# A nanobody against a bacterial PIN domain-containing protein

The surface this nanobody covers on its target, a bacterial PIN domain-containing protein, has two neighbouring parts. One is a helix near the N-terminus that leads into a charged loop. The other is the end of a later helix and the loop after it, which mixes hydrophobic and charged side chains.

Target sequence: MDILLDTHVLLWWLSDDPRLSAKARNLIADPANAITVSAATAWEIAIKQGLGKLMFDGDLEQAVREQDFQMLPITFAHTAQIGQLPEIHRDPFDRMLVAQARSENLALLSADPHVARYPVNVIEP

Starting nanobody: QLQLVESGGGLVQAGGSMRLSCAASRNIFVESMGWHRQAPGKQRELVAKITSVGTDYADSVKGRFTISRDNTKNTVYLQMNSLKVEDTAVYYCAAQGYGGGLDYWGQGTQVTVSS

Modelled complex:
């Protein structure tokens, strides 16, 4: 299964946070699944650090590579998909993840109930 | 899970100094870290907090205590100078988990300031 992580899920995985369910942990840990992290998540993390909302000691790119996760850049095709999304909420990072999941045919692992309302395969973490 | 372990507490004379350490069991992905204290018969109170952009202190310790972190060791420190008898308490390291709603607490370390 090809799975895109949202920002919360990535950070919960890296910190071994108990809010990440056993089901979600098994999906991420299964070598049969390809796990992807978006540049939109990297951008959101950088913003959160600058706002004092996230302390992170280290290199995010290195942490992602050490997990053998794939890194997904944002493309013009992804941005074009944004305009086709219903106006469910205004979080630009979530909307980019939805657009990328649709464009790349990925399941999206996310706890956000707003994300679950989009036309994308959402898995609860 | 993220575990926090305090060290450095003990007995010190008034006017003295002491440094507390809080080691995290893994890489830190939290909103904040800090120190709280609880004196006998009192409520636990915030002493110092650190985020990615700054620090904050209780009025009773400003100018005497300094919170800092070592980015390379997953460790947060509390430097306590000009200690007073009223600083006697159990000191707890705490972290606010990313996304809120989950806090991590250490077991506490006793600091006793004698006159």
């Amino acid at each position: 299964m090809d799975i895109l992580l949202d920002t919360h899920v990535l950070l919960w995985w890296l910190s071994d946070d108990p809010r990440l369910s056993a089901k979600a942990r098994n999906l991420i840990a299964d070598p049969a699944n390809a796990i992807t992290v978006s540049a939109a998540t990297a951008w959101e993390i950088a913003i959160k650090q600058g706002l004092g909302k996230l302390m992170f000691d280290g290199d995010l790119e290195q942490a992602v590579r050490e997990q053998d996760f794939q890194m997904l850049p944002i493309t013009f095709a992804h941005t074009a998909q944004i305009g086709q999304l219903p106006e469910i909420h205004r979080d630009p990072f979530d909307r980019m993840l939805v657009a990328q999941a649709r464009s790349e045919n990925l399941a999206l692992l996310s706890a956000d109930p707003h994300v679950a309302r989009y036309p994308v395969n959402v898995i609860e973490p | 899970q993220l575990q926090l372990v305090e060290s450095g507490g003990g007995l010190v004379q008034a006017g003295g100094s002491m440094r507390l350490s809080c080691a995290a069991s893994r890489n830190i992905f939290v909103e904040s870290m800090g120190w709280h204290r609880q004196a006998p018969g009192k409520q636990r109170e915030l002493v110092a907090k650190i985020t990615s952009v700054g620090t904050d202190y209780a009025d009773s310790v400003k100018g005497r205590f300094t919170i800092s972190r070592d980015n390379t060791k997953n460790t947060v420190y509390l430097q306590m100078n000009s200690l007073k008898v009223e600083d006697t308490a159990v000191y707890y390291c705490a972290a606010q988990g990313y996304g809120g709603g989950l806090d991590y607490w250490g077991q506490g370390t006793q600091v006793t300031v004698s006159s």

Numbering is sequential along each chain, not by an antibody scheme. All structures and effects on binding here are computed, not measured. Each mutant changes one binder residue and is compared with the parent, the best design up to that point.

## CDR1 and CDR2 against the target's helices and loops

Binder I28 only grazes target M55, F56 and D57. Should I expect I28L to leave binding intact, or alter it?

Prediction: Leave it intact, and the parent stays. L28 still only brushes target M55 and F56, so rearranging the side chain's branch probably matters little in this setting.

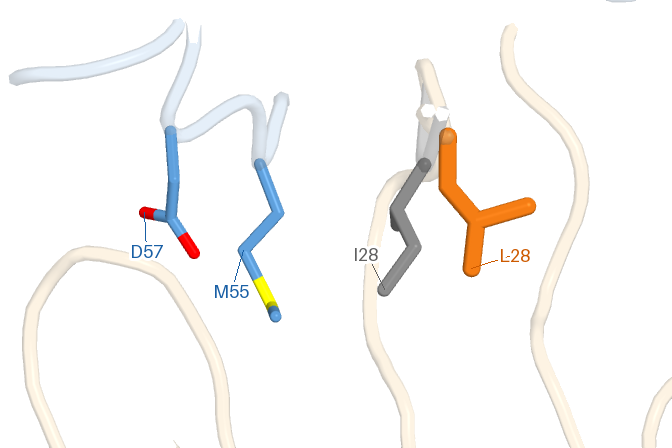
I28L is shown with the old side chain in gray, the new one in orange, and target M55 and D57 in blue. Here and below, any dashes link polar atoms that lie close in one sampled model; the text goes by what most predictions agree on, which may be fewer bonds.

Binder F29 rests against target L11, L14, S15 and F56. Does F29I make this a better binder?

Prediction: Yes, a far better one, and it becomes the parent. I29 touches target L14, S15 and F56, while binder I28 now meets target D57 and the backbone of binder G99 hydrogen-bonds to target R19. A compact hydrophobic group may fit this patch better than a ring, letting the neighbouring backbone settle.

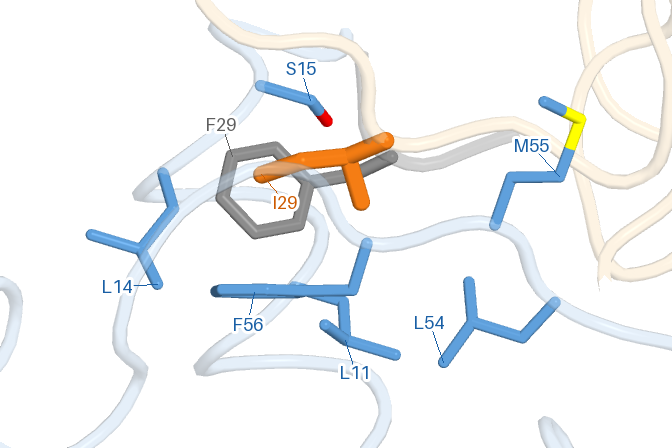
F29I is shown among target L11, L14, S15 and F56.

Binder S52 touches target Q49 and hydrogen-bonds to the target backbone at Q49 and L54. Which binds more strongly, S52R or the parent?

Prediction: The parent, by far. The mutant has no reliable bound arrangement. Arginine is probably too long for a site where a small hydroxyl reaches the target's main chain.

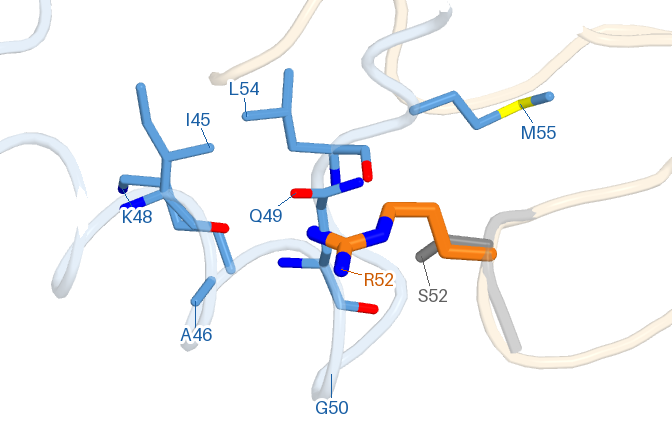
S52R is laid onto the parent's pose near target K48, Q49 and L54.

In the parent carrying F29I, binder I28 lies against target D57, and their backbones share a hydrogen bond. Should I expect I28L to leave binding intact here, or alter it?

Prediction: Alter it for the better, so L28 is carried forward. It keeps the same contacts with target D57, which therefore do not explain the gain. Elsewhere, binder Y98 gains hydrogen bonds to target W12 and K48, and binder R26 meets target S15, suggesting a subtle reseating. The same change is neutral beside F29, so its value appears to depend on its neighbour.

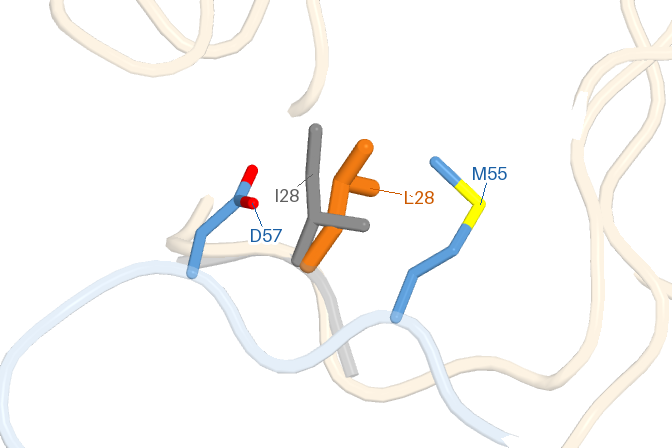
I28L is shown beside target M55 and D57.

Binder E31 leans on target K53. Does E31L improve the binder?

Prediction: No, it makes it far worse, and the change is dropped. No dependable complex emerges. Glutamate probably complements the lysine's positive charge, even without a modelled salt bridge, and leucine cannot.

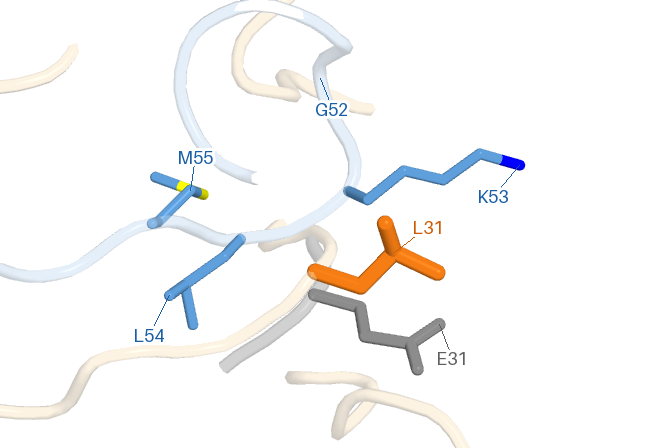
E31L is overlaid on the parent's pose beside target G52, K53, L54 and M55.

## The flanks at target P18 and Q49

Binder L102, in CDR3, contacts target P18 and R19. Which binds more strongly, L102Y or the parent?

Prediction: The mutant appears stronger and becomes the parent. Y102 touches the same residues, and binder Y104 now also reaches target P18. A flat aromatic ring plausibly covers the proline and the arginine side chain better than leucine does.

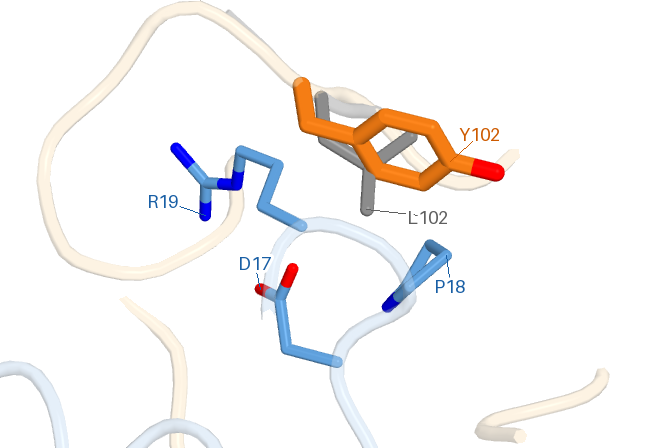
L102Y is shown next to target D17, P18 and R19.

Binder S52 still hydrogen-bonds to the target backbone at Q49 and L54. Should I expect S52L to preserve binding, or shift it?

Prediction: Shift it for the worse, so serine stays. L52 touches target Q49, but the hydrogen bonds are gone. Together with S52R, this suggests that the site favors a small hydrogen-bonding side chain over bulk, whether charged or hydrophobic.

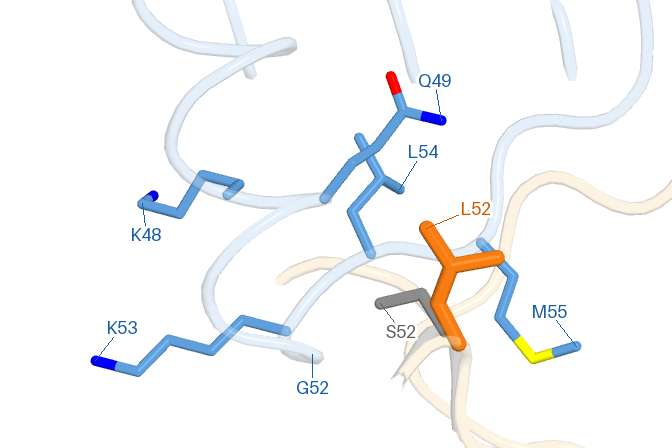
S52L is shown with target Q49, G52 and L54.

## CDR1 along target M55 to D57, and the start of CDR3

Binder L28 hydrogen-bonds through its backbone to target D57. Does L28G make a better binder?

Prediction: No, a far worse one, and leucine is kept. G28 loses those bonds and only skims target M55. Binder R26, N27 and M33 also lose contact with target S15, D57 and M55, respectively. Glycine has the backbone atoms needed, but its flexibility probably leaves the loop less able to hold them in place.

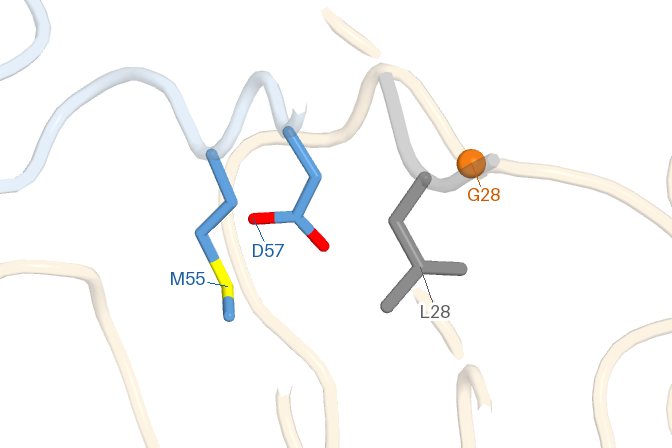
L28G is shown alongside target M55 and D57.

Binder I29 now nestles among target L11, L14, S15 and F56. Between I29V and the parent, which binds more strongly?

Prediction: The parent does. V29 keeps target L11, S15 and F56 but no longer reaches L14. With both phenylalanine and valine faring worse than isoleucine, the patch seems to suit a hydrophobic side chain of intermediate size.

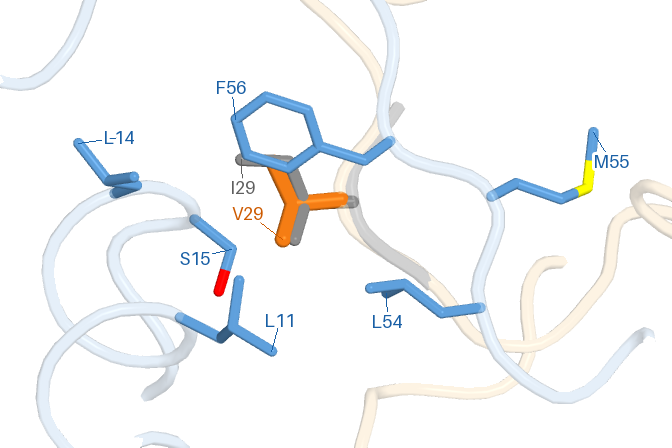
I29V is shown amid target L11, L14, S15 and F56.

Binder G97, in CDR3, makes only glancing contact with target R19. Should I expect G97Y to leave binding as it is, or alter it?

Prediction: Alter it, much for the worse, so glycine stays. Y97 lies against target D17 and R19, and some contacts appear elsewhere, but the backbones of binder L28 and Y98 give up hydrogen bonds to target D57 and W12, respectively. The ring may distort CDR3 and shift the whole nanobody, costing more than its new contacts supply.

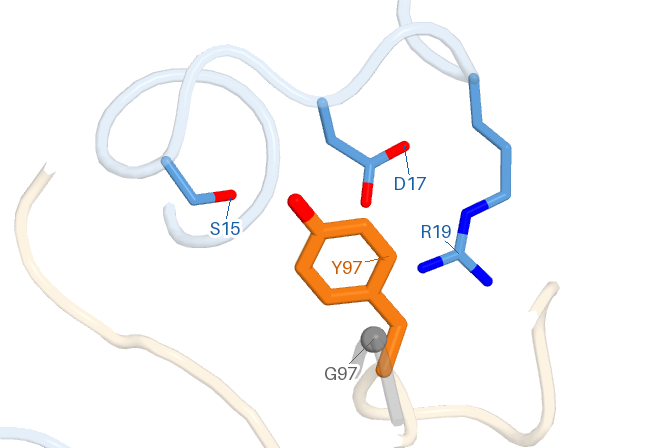
G97Y is shown near target S15, D17 and R19.

Binder V30 sits against target M55, and their backbones are hydrogen-bonded. Does V30Y strengthen binding?

Prediction: No, it weakens it greatly and is set aside. The mutant cannot be placed on the target with confidence. Tyrosine probably crowds a spot where the two backbones must approach closely.

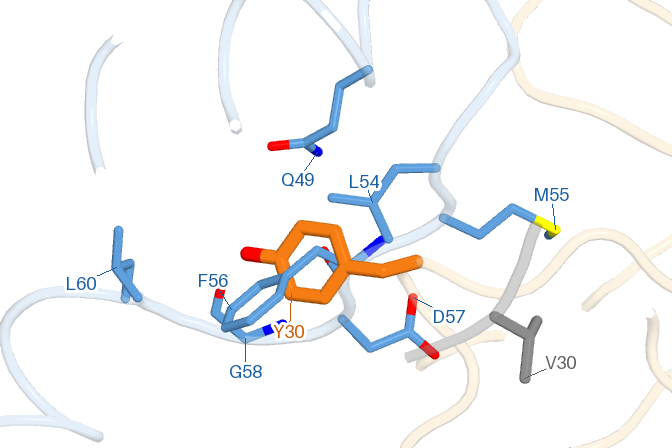
V30Y is superimposed on the parent's pose near target L54, M55, F56 and D57.

## The edge of CDR2, and CDR3 at the charged loop

Binder I50 has only marginal contact with target M55. Which binds more strongly, I50V or the parent?

Prediction: Neither; they look equivalent, and the parent is retained. V50 remains just as marginal, and binder S52 picks up contacts with target Q49 and G52 to no evident benefit. The missing methyl group probably contributes little to the interface.

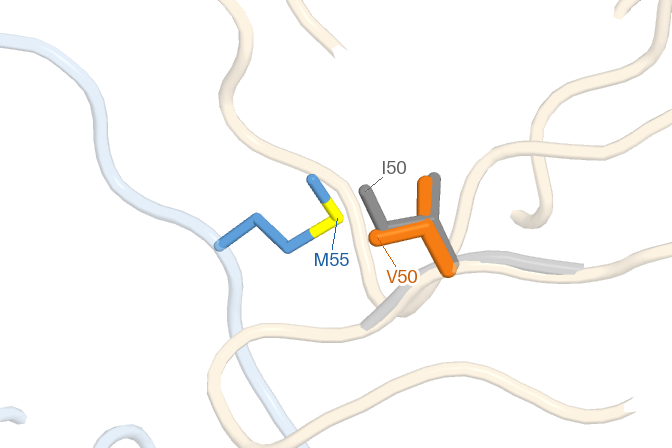
I50V is shown with target M55.

Binder G99 lightly brushes target H8 and R19. Should I expect G99H to leave binding intact, or shift it?

Prediction: Shift it for the worse, so the change is not kept. H99 meets target H8, and its backbone hydrogen-bonds to target R19. Despite other gains, binder L28 loses a hydrogen bond to target D57, and binder Q1 and T51 lose contact with target P18 and G52. Making room for histidine may disturb the fit farther away.

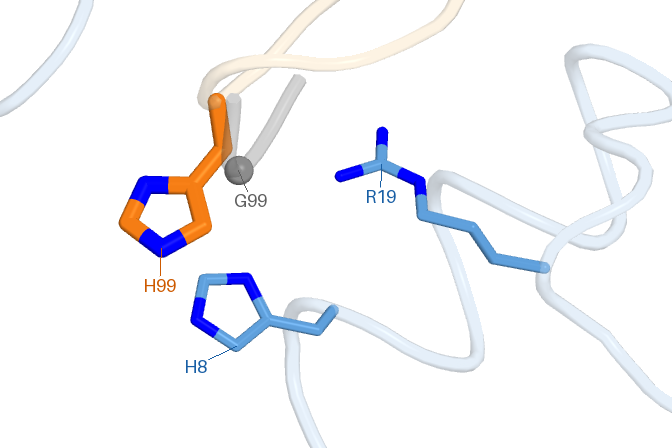
G99H is shown beside target H8 and R19.

Binder Y104 hydrogen-bonds to target D17 and rests on target P18. Does Y104D make this a better binder?

Prediction: No, a far worse one, and tyrosine stays. Modelling finds no convincing way for the mutant to dock. The likely reason is that aspartate removes the ring from the proline while bringing a negative charge near acidic target D17.

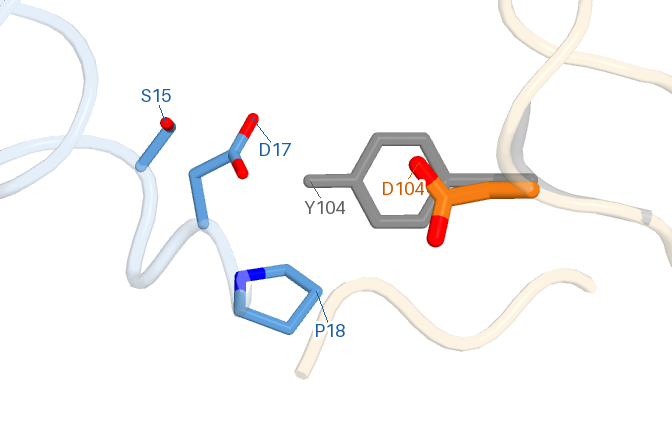
Y104D is laid onto the parent's pose by target S15, D17 and P18.

Binder Y102 covers target P18 and R19. Which holds the target more strongly, Y102K or the parent?

Prediction: The parent does. K102 makes no lasting contact, and hydrogen bonds elsewhere are reshuffled. Unlike leucine or tyrosine, lysine is positively charged, so it may be repelled by target R19 and turn toward solvent.

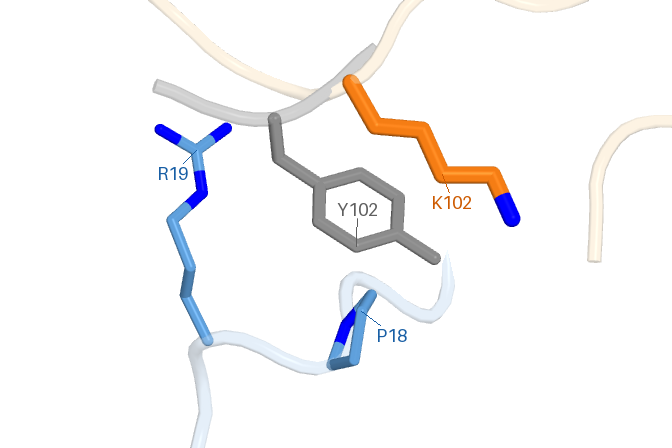
Y102K is shown next to target P18 and R19.

Binder G101 scarcely reaches target R19. Should I expect G101D to leave binding intact, or alter it?

Prediction: Leave it intact, and the parent stands. D101 also scarcely reaches target R19 and forms no salt bridge. An opposite charge nearby apparently adds little unless the side chains can meet.

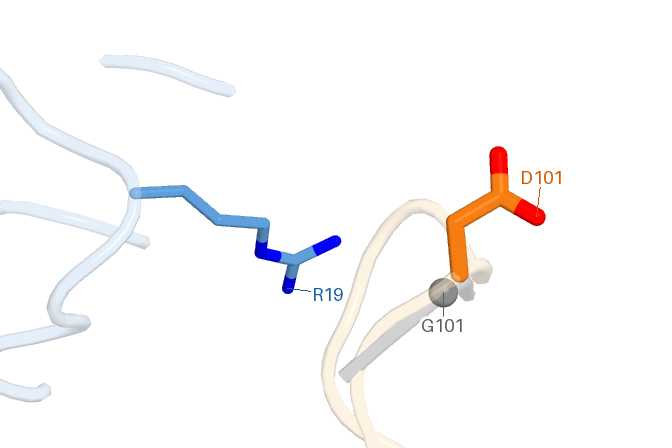
G101D is shown with target R19.

## The whole interface

The best design carries I28L, F29I and L102Y, and it is predicted to bind far better than the starting nanobody.

Final sequence: QLQLVESGGGLVQAGGSMRLSCAASRNLIVESMGWHRQAPGKQRELVAKITSVGTDYADSVKGRFTISRDNTKNTVYLQMNSLKVEDTAVYYCAAQGYGGGYDYWGQGTQVTVSS

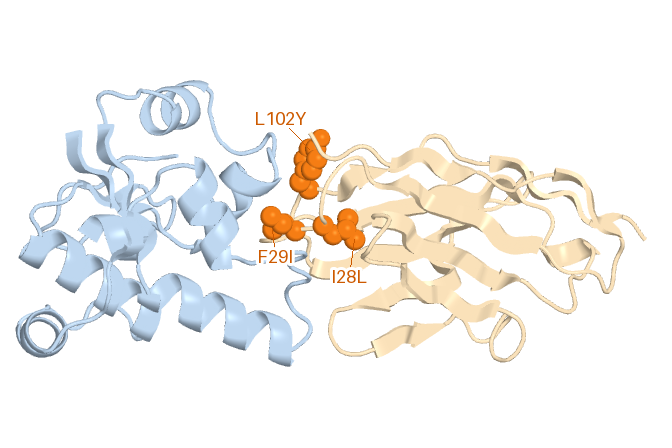
The final complex shows the target in pale blue and the binder in pale orange, with the side chains from I28L, F29I and L102Y as orange spheres.

The predictions favor a CDR1 whose backbone pairs with target M55 and D57 through binder V30 and L28. Binder position 29 does best with isoleucine against target L11, L14 and F56, and with that in place, leucine is preferred at 28. Acidic binder E31 beside target K53 and the small hydroxyl of binder S52 against the target backbone are both favored over the replacements tried.

At the target's D17 to R19 loop, the predictions favor tyrosines at binder positions 102 and 104, with glycines at 97 and 99. Binder Y98 lies against target H8, L11 and L54, and binder R69 forms a salt bridge with target D57, though no mutant tests either. Binder positions 50 and 101 tolerate the changes tried.

On the binder, the predictions argue against bulky replacements at 30, 52, 97 and 99, glycine at 28, phenylalanine or valine at 29, and leucine at 31. They also disfavor a charge at 102 or 104 that matches the target charge beside it.